Minibinder design against a ChrR-like cupin domain

The target is a ChrR-like cupin domain-containing protein from a Planctomycetota bacterium.

Target sequence: MDLPDVDWKTTSWPGVRLAFLADRDDGSACVLIDMAPGVSYPEHRHRGVEEVLVVRGSYSDDGGEHLAGSFQRNEADTSHHPVAGPDGALLLAWSDQGIEVLEDSAPTADSVAGAADGE

Starting binder: QDIEEFFKGATLEQWVALLILAYKKSGDPDEAIKGLRELAENIRNGSFSEEFKEILSELSDEEIREIIKSF

The two are predicted to dock like this:
């Protein structure tokens, strides 16, 4: 079951959906991220501080496994490659300046703005 | 009240869904972002903010029950 009244947008990354709850002119955003079981979010660098609440499921990165109810703070210029756990991951993120995708693949036309373009 | 007792037992996902719906009814995205950040703080601290009660007052009992049924 999806969260009600959320405008989910598909991305060029299989099994990853995004919903922007806020997207501001100063570059900050509040976004929901839905990752199907076992899928990865592209490796990325944080342009500013990002804070993440795990709402459902789990994800793993170099910092370990992050379970539902846990909260992570990612400082500017850090990078990670999140992978959803066996039950998927529903994440809520507050991002000061967005991310820079580090993978060397071109996204499709329905990619999330700015984050998916050929980086 | 019955609603207050429910909120003490609500799951994280139910809380997130209720706050998103209340924010959309209010039309104030800054309040929604603040409310969601407060929820994260309350989970870490094990507390319950009166601020959630005010935000959720925008919702009827029926709307709350519909969200609960979704999960």
């Amino acid at each position: 079951m999806d969260l009600p009244d959320v405008d989910w947008k598909t991305t060029s990354w299989p099994g990853v959906r995004l919903a922007f709850l806020a997207d501001r002119d100063d570059g900050s955003a509040c976004v929901l991220i839905d990752m199907a079981p076992g899928v990865s979010y592209p490796e990325h660098r944080h342009r500013g501080v990002e804070e993440v609440l795990v709402v459902r499921g789990s994800y793993s990165d170099d910092g370990g496994e992050h379970l539902a109810g846990s909260f992570q703070r990612n400082e500017a210029d850090t990078s990670h490659h999140p992978v959803a756990g066996p039950d998927g991951a529903l994440l809520l993120a507050w991002s000061d300046q967005g991310i820079e995708v580090l993978e060397d693949s071109a996204p499709t036309a329905d990619s999330v703005a700015g984050a998916a373009d050929g980086e | 009240q019955d609603i207050e007792e429910f909120f003490k037992g609500a799951t994280l996902e139910q809380w997130v869904a209720l706050l998103i719906l209340a924010y959309k009814k209010s039309g104030d995205p800054d309040e929604a972002i603040k409310g969601l950040r407060e929820l994260a703080e309350n989970i870490r601290n094990g507390s319950f903010s009166e601020e959630f009660k005010e935000i959720l007052s925008e919702l009827s009992d029926e709307e709350i029950r519909e969200i609960i049924k979704s999960f």

All structures and outcomes here are computed predictions, not experimental measurements.

1. L21R+I33Q ranks better than the starting binder and becomes the reference. Binder L21, in helix 2, only grazes target D5, whereas arginine lies against it and forms a salt bridge. In helix 3, Q33 gives up isoleucine's contact with target A22, stays on C30 and adds a backbone hydrogen bond with W94. Either new polar interaction could account for the gain.

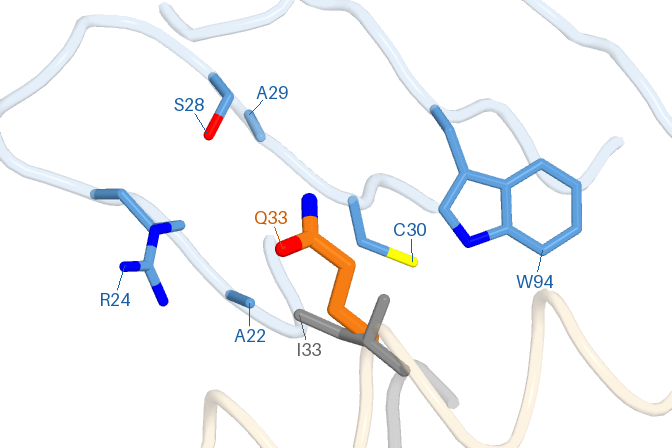
I33Q near target A22, C30 and W94, with the old side chain gray, the new one orange and target residues blue. Dashes in these pictures mark polar contacts in a single prediction; the text follows the consensus of the predictions, so the two can differ.

2. L12W scores below the reference. Binder L12, in helix 2, rests on L53 and V55 of a target strand. With tryptophan the complex cannot be modelled reliably, perhaps because the large ring does not fit there.

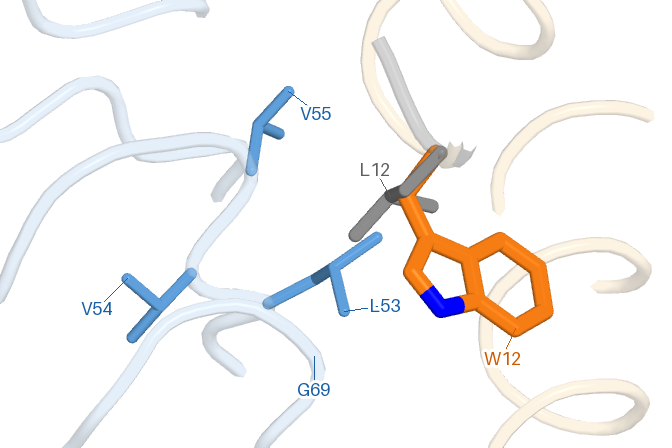
L12W beside target L53 and V55.

3. A17D+L36Y+F71T ranks worse. In the reference, binder A17 touches target P4, L36 sits on target L92 and W94, and the binder's last residue, F71, covers target L3 and P4. These nonpolar contacts receive a charge, a bulkier ring and a small polar group, respectively. No dependable arrangement emerges, and any of the three could be responsible.

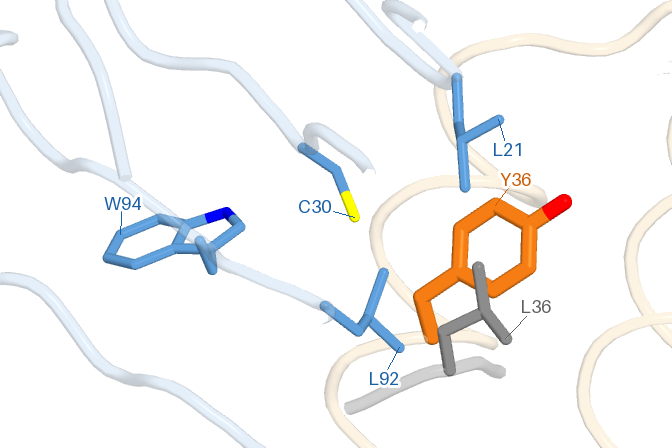
L36Y among target L21, C30, L92 and W94.

4. D30W+F71Y is predicted to be harmful. Tryptophan cannot replace the salt bridge from binder D30, in helix 3, to target R24, and tyrosine brings a hydroxyl toward target L3 and P4. The binder's placement becomes uncertain, so the two effects cannot be told apart.

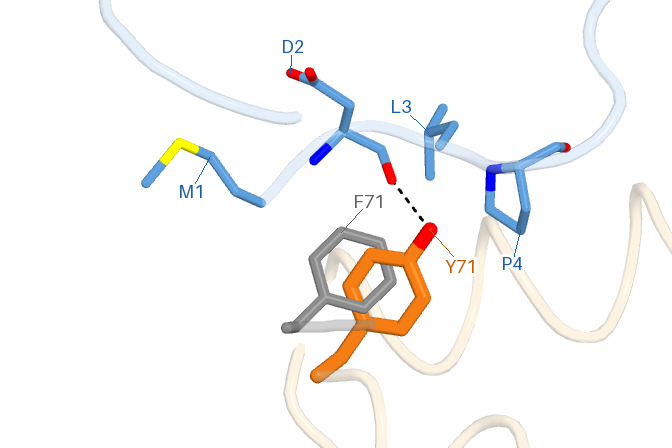
F71Y next to target L3 and P4.

5. With I20Q+R44M, the binder scores below the reference. Binder I20, in helix 2, lies against target V6 and L21, and R44, in helix 3, against target F71. A polar amide may suit the first, hydrophobic site poorly, but the variant yields no trustworthy complex in which to check either substitution.

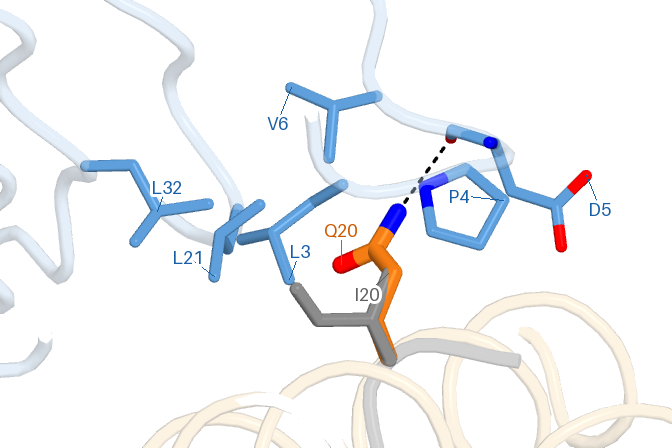
I20Q with target L3, V6, L21 and L32.

6. Q33I+N45P ranks far worse. It restores the starting isoleucine at binder position 33, where glutamine touches target C30 and has a backbone hydrogen bond with W94. Binder N45 has no lasting target contact, but proline lacks the amide hydrogen that a helix needs. Since the starting binder accommodates isoleucine, disruption of helix 3 is the likelier reason that no reliable binding mode is found.

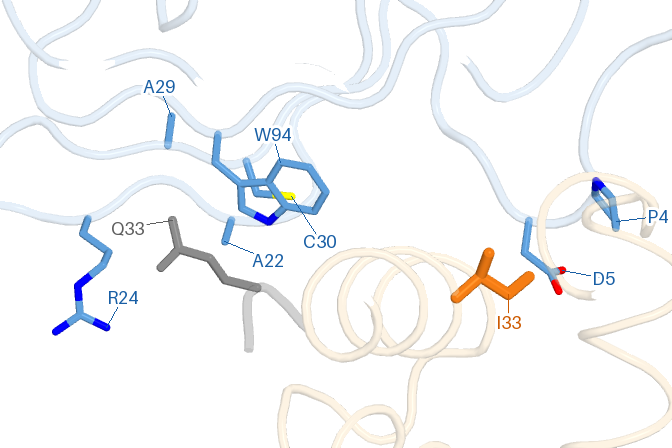
Q33I, with the variant laid onto the earlier design's pose, near target A22, C30 and W94.

7. I20A+Y23M+E66R scores above the reference and replaces it. Binder A20 lets go of target V6 but keeps L21. Nearby in helix 2, Y23 has no persistent contact in the old reference, while flexible M23 settles onto target L21, C30 and L92. In helix 5, R66 forms a salt bridge with target D5, which glutamate could not do.

The binder also shifts. Its K24 moves from target D5 to L21 and hydrogen-bonds to the F20 backbone, and its D28 pairs with target R24. Binder Q33 and R37 lose their hydrogen bond and packing, respectively, with target W94. The smaller alanine may allow this reseating, though no substitution is isolated.

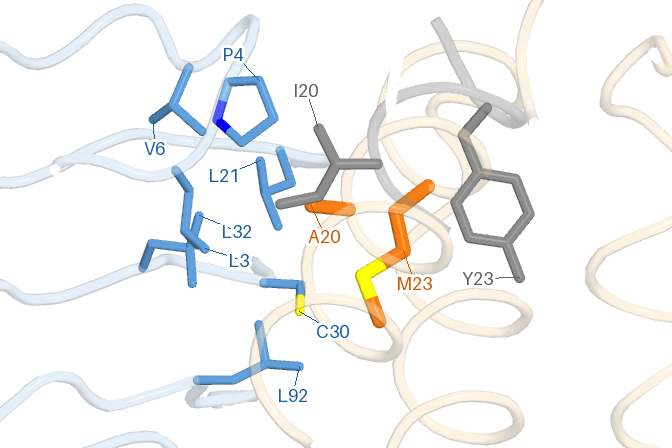
I20A and Y23M facing target V6, L21, C30 and L92.

8. L39K+I43P is predicted to be very harmful. Both binder residues lie in helix 3 and rest on target L53, with I43 also reaching G69. Lysine puts a charge on this nonpolar surface and proline probably distorts the helix. Either could explain why the binder no longer docks convincingly.

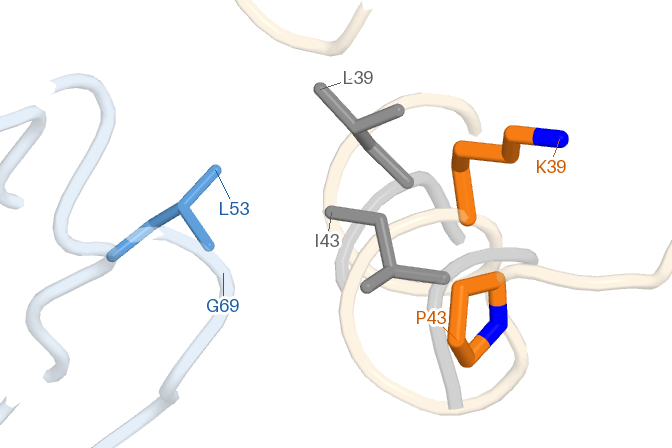
L39K and I43P opposite target L53 and G69.

9. F71Y, now on its own, ranks worse. The binder's terminal ring still covers target L3 and P4, but contacts fade elsewhere: binder E13 stops packing against target R56, K24 loses its hydrogen bond to target F20, and R66 its salt bridge to target D5. The hydroxyl is evidently unfavorable in the model, although the local contacts do not show why.

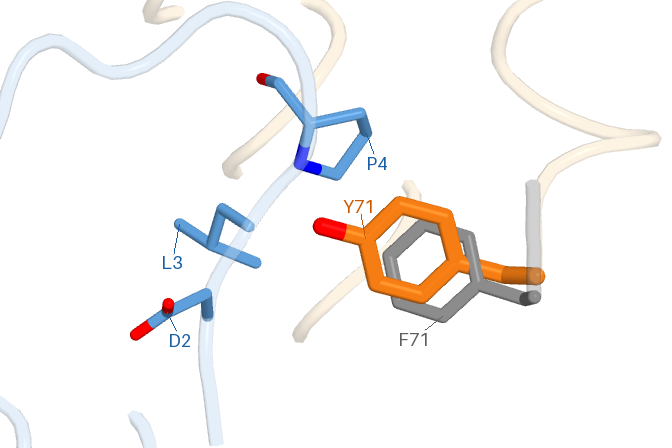
F71Y alongside target D2, L3 and P4.

10. K24E+L36D scores far below the reference, with no credible complex. Binder L36 is surrounded by target E51, L53, L92 and W94, so aspartate would bury a negative charge beside another acid. Glutamate at binder position 24, meanwhile, cannot donate lysine's hydrogen bond to the target F20 backbone. Both are plausible penalties.

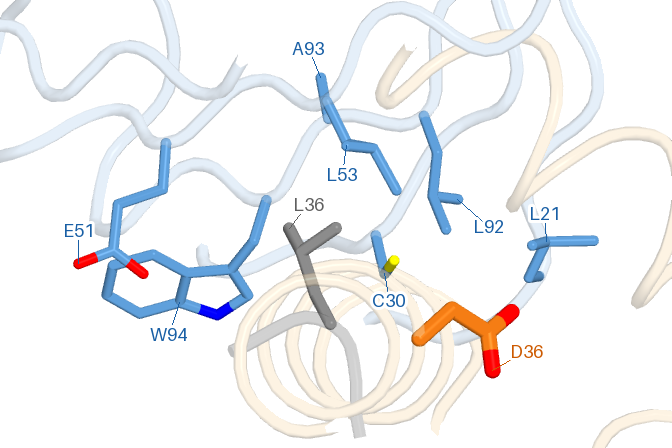
L36D, with the variant laid onto the earlier design's pose, among target E51, L53, L92 and W94.

11. L12N+F71M is predicted to be harmless, ranking about level with the reference, which stays in place. Binder N12 retains only a faint contact with target V55, while M71 keeps target P4 and trades L3 for M1. Binder L36 exchanges target E51 for F71, and binder S70 leaves target P4. Unless the substitutions offset each other, position 12 needs little hydrophobic contact and position 71 need not be aromatic.

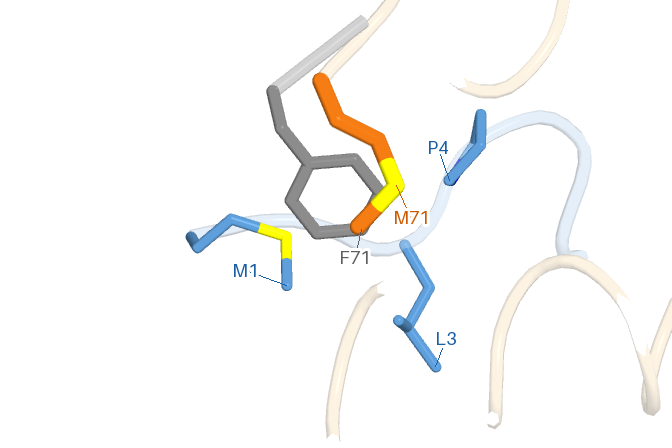
F71M with target M1, L3 and P4.

12. A20I+Q33L ranks far worse. In the reference, binder Q33 hydrogen-bonds to target E51 and lies on W94. Leucine cannot make that bond and sits on target A22 and C30 instead. Binder I20 touches target L21, just as alanine does. The binder shifts, gaining contacts from E13 to target V55 and from R37 to target W94, but M23 leaves target C30 and L92, and K24 loses its bond to target F20. The missing glutamine, the extra bulk at position 20, or both may be the cause.

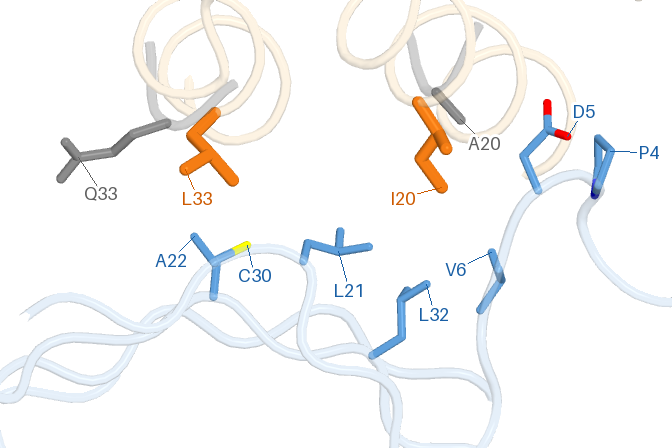
Q33L and A20I, with the old binder laid onto the new pose, near target L21, A22 and C30.

13. For E13R+R66E, the prediction is far below the reference. Binder E13, in helix 2, pairs with target R56, and binder R66 with target D5. The swap turns both salt bridges into like-charge pairs, and the binder's position becomes unreliable. Earlier references tolerate E66, which points toward position 13 without proving it.

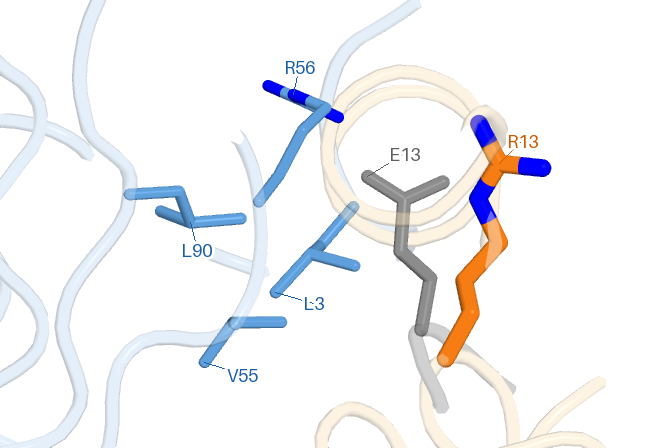
E13R, with the variant laid onto the earlier design's pose, by target V55 and R56.

14. A20L+D30Q ranks far worse. Binder L20 reaches target L3 and L32 as well as L21, but neutral Q30 drops the salt bridge to target R24. Binder M23 comes off target L92, K24 moves from target F20 and L21 to the D5 backbone, and L36 picks up target F71. As in variant 12, a larger residue 20 accompanies a poorer result, though the lost charge pair could matter as much.

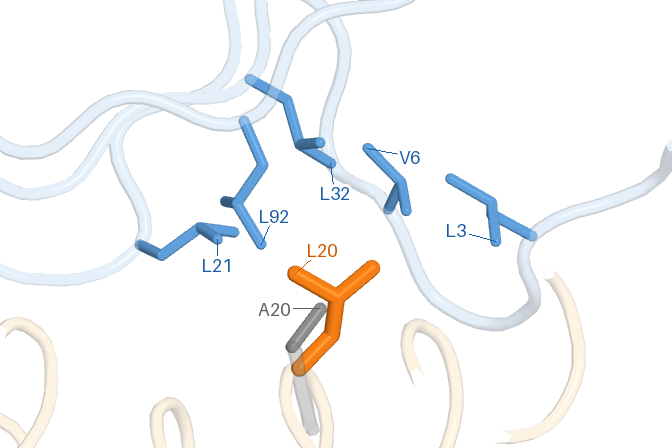
A20L amid target L3, V6, L21 and L32.

15. F6L is predicted to be helpful and is carried forward. Neither side chain at this helix 1 position makes steady contact with the target. Binder L36 gains target F71, while M23 loses target C30 and L92 and K24 loses its bond to target F20. These contacts do not explain the improvement, which may arise from the binder's internal packing.

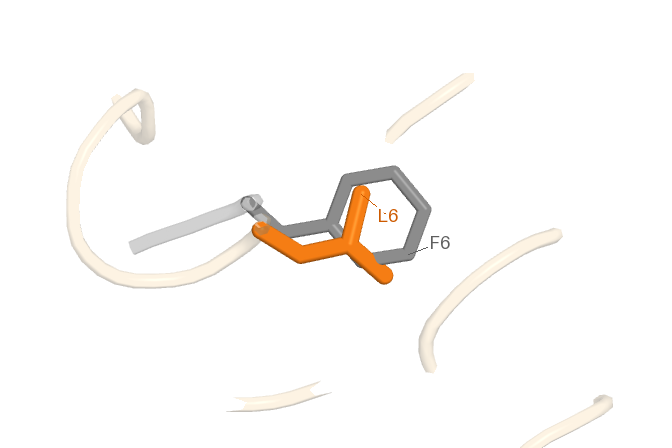
F6L, with no target residue close enough to be drawn.

16. A40V+L56R scores above the reference and is kept. Binder residue 40, in helix 3, touches target F71 both before and after, and valine offers that ring more nonpolar surface. Binder residue 56, in helix 4, stays clear of the target, so any effect there is probably indirect. The M23 and K24 contacts lost in variant 15 return, and binder L36 leaves target A93. The gain cannot be assigned to either substitution alone.

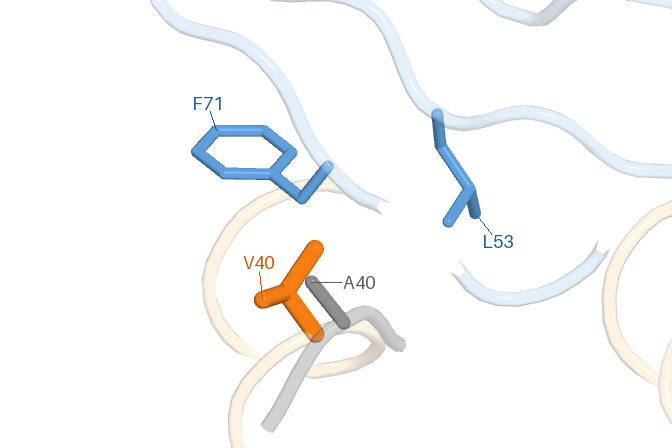
A40V next to target L53 and F71.

The best design overall is variant 16, which carries F6L+I20A+L21R+Y23M+I33Q+A40V+L56R+E66R. It ranks far better than the starting binder, and its interface is predicted with confidence.

Final binder: QDIEELFKGATLEQWVALLARAMKKSGDPDEAQKGLRELVENIRNGSFSEEFKEIRSELSDEEIRRIIKSF

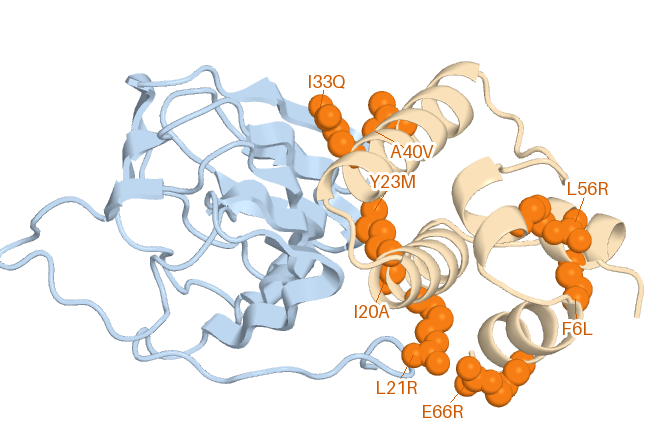
The whole final complex, with the target pale blue, the binder pale orange and the side chains that differ from the start as orange spheres.

The predictions favor a binder that lays aliphatic side chains across the target's strands. In helix 3, binder L36, L39, V40 and I43 together cover target L53, F71 and L92, while P29 sits against target A22 to R24. In helix 2, a small residue at position 20 and methionine at 23 suit the patch around target L21. At binder position 71, phenylalanine, or apparently methionine, fits the target's N-terminal loop.

Around this core, the favored designs match the target's polar groups: binder E13 with target R56, binder D28 and D30 with target R24, binder Q33 and R37 with target E51, and binder R66 with target D5.

The predictions argue most directly against tryptophan at binder position 12 and tyrosine at 71. Combined substitutions also suggest avoiding proline in helix 3, charges at positions 36 and 39, broken or reversed salt bridges, a hydrophobic residue at 33, and renewed bulk at 20.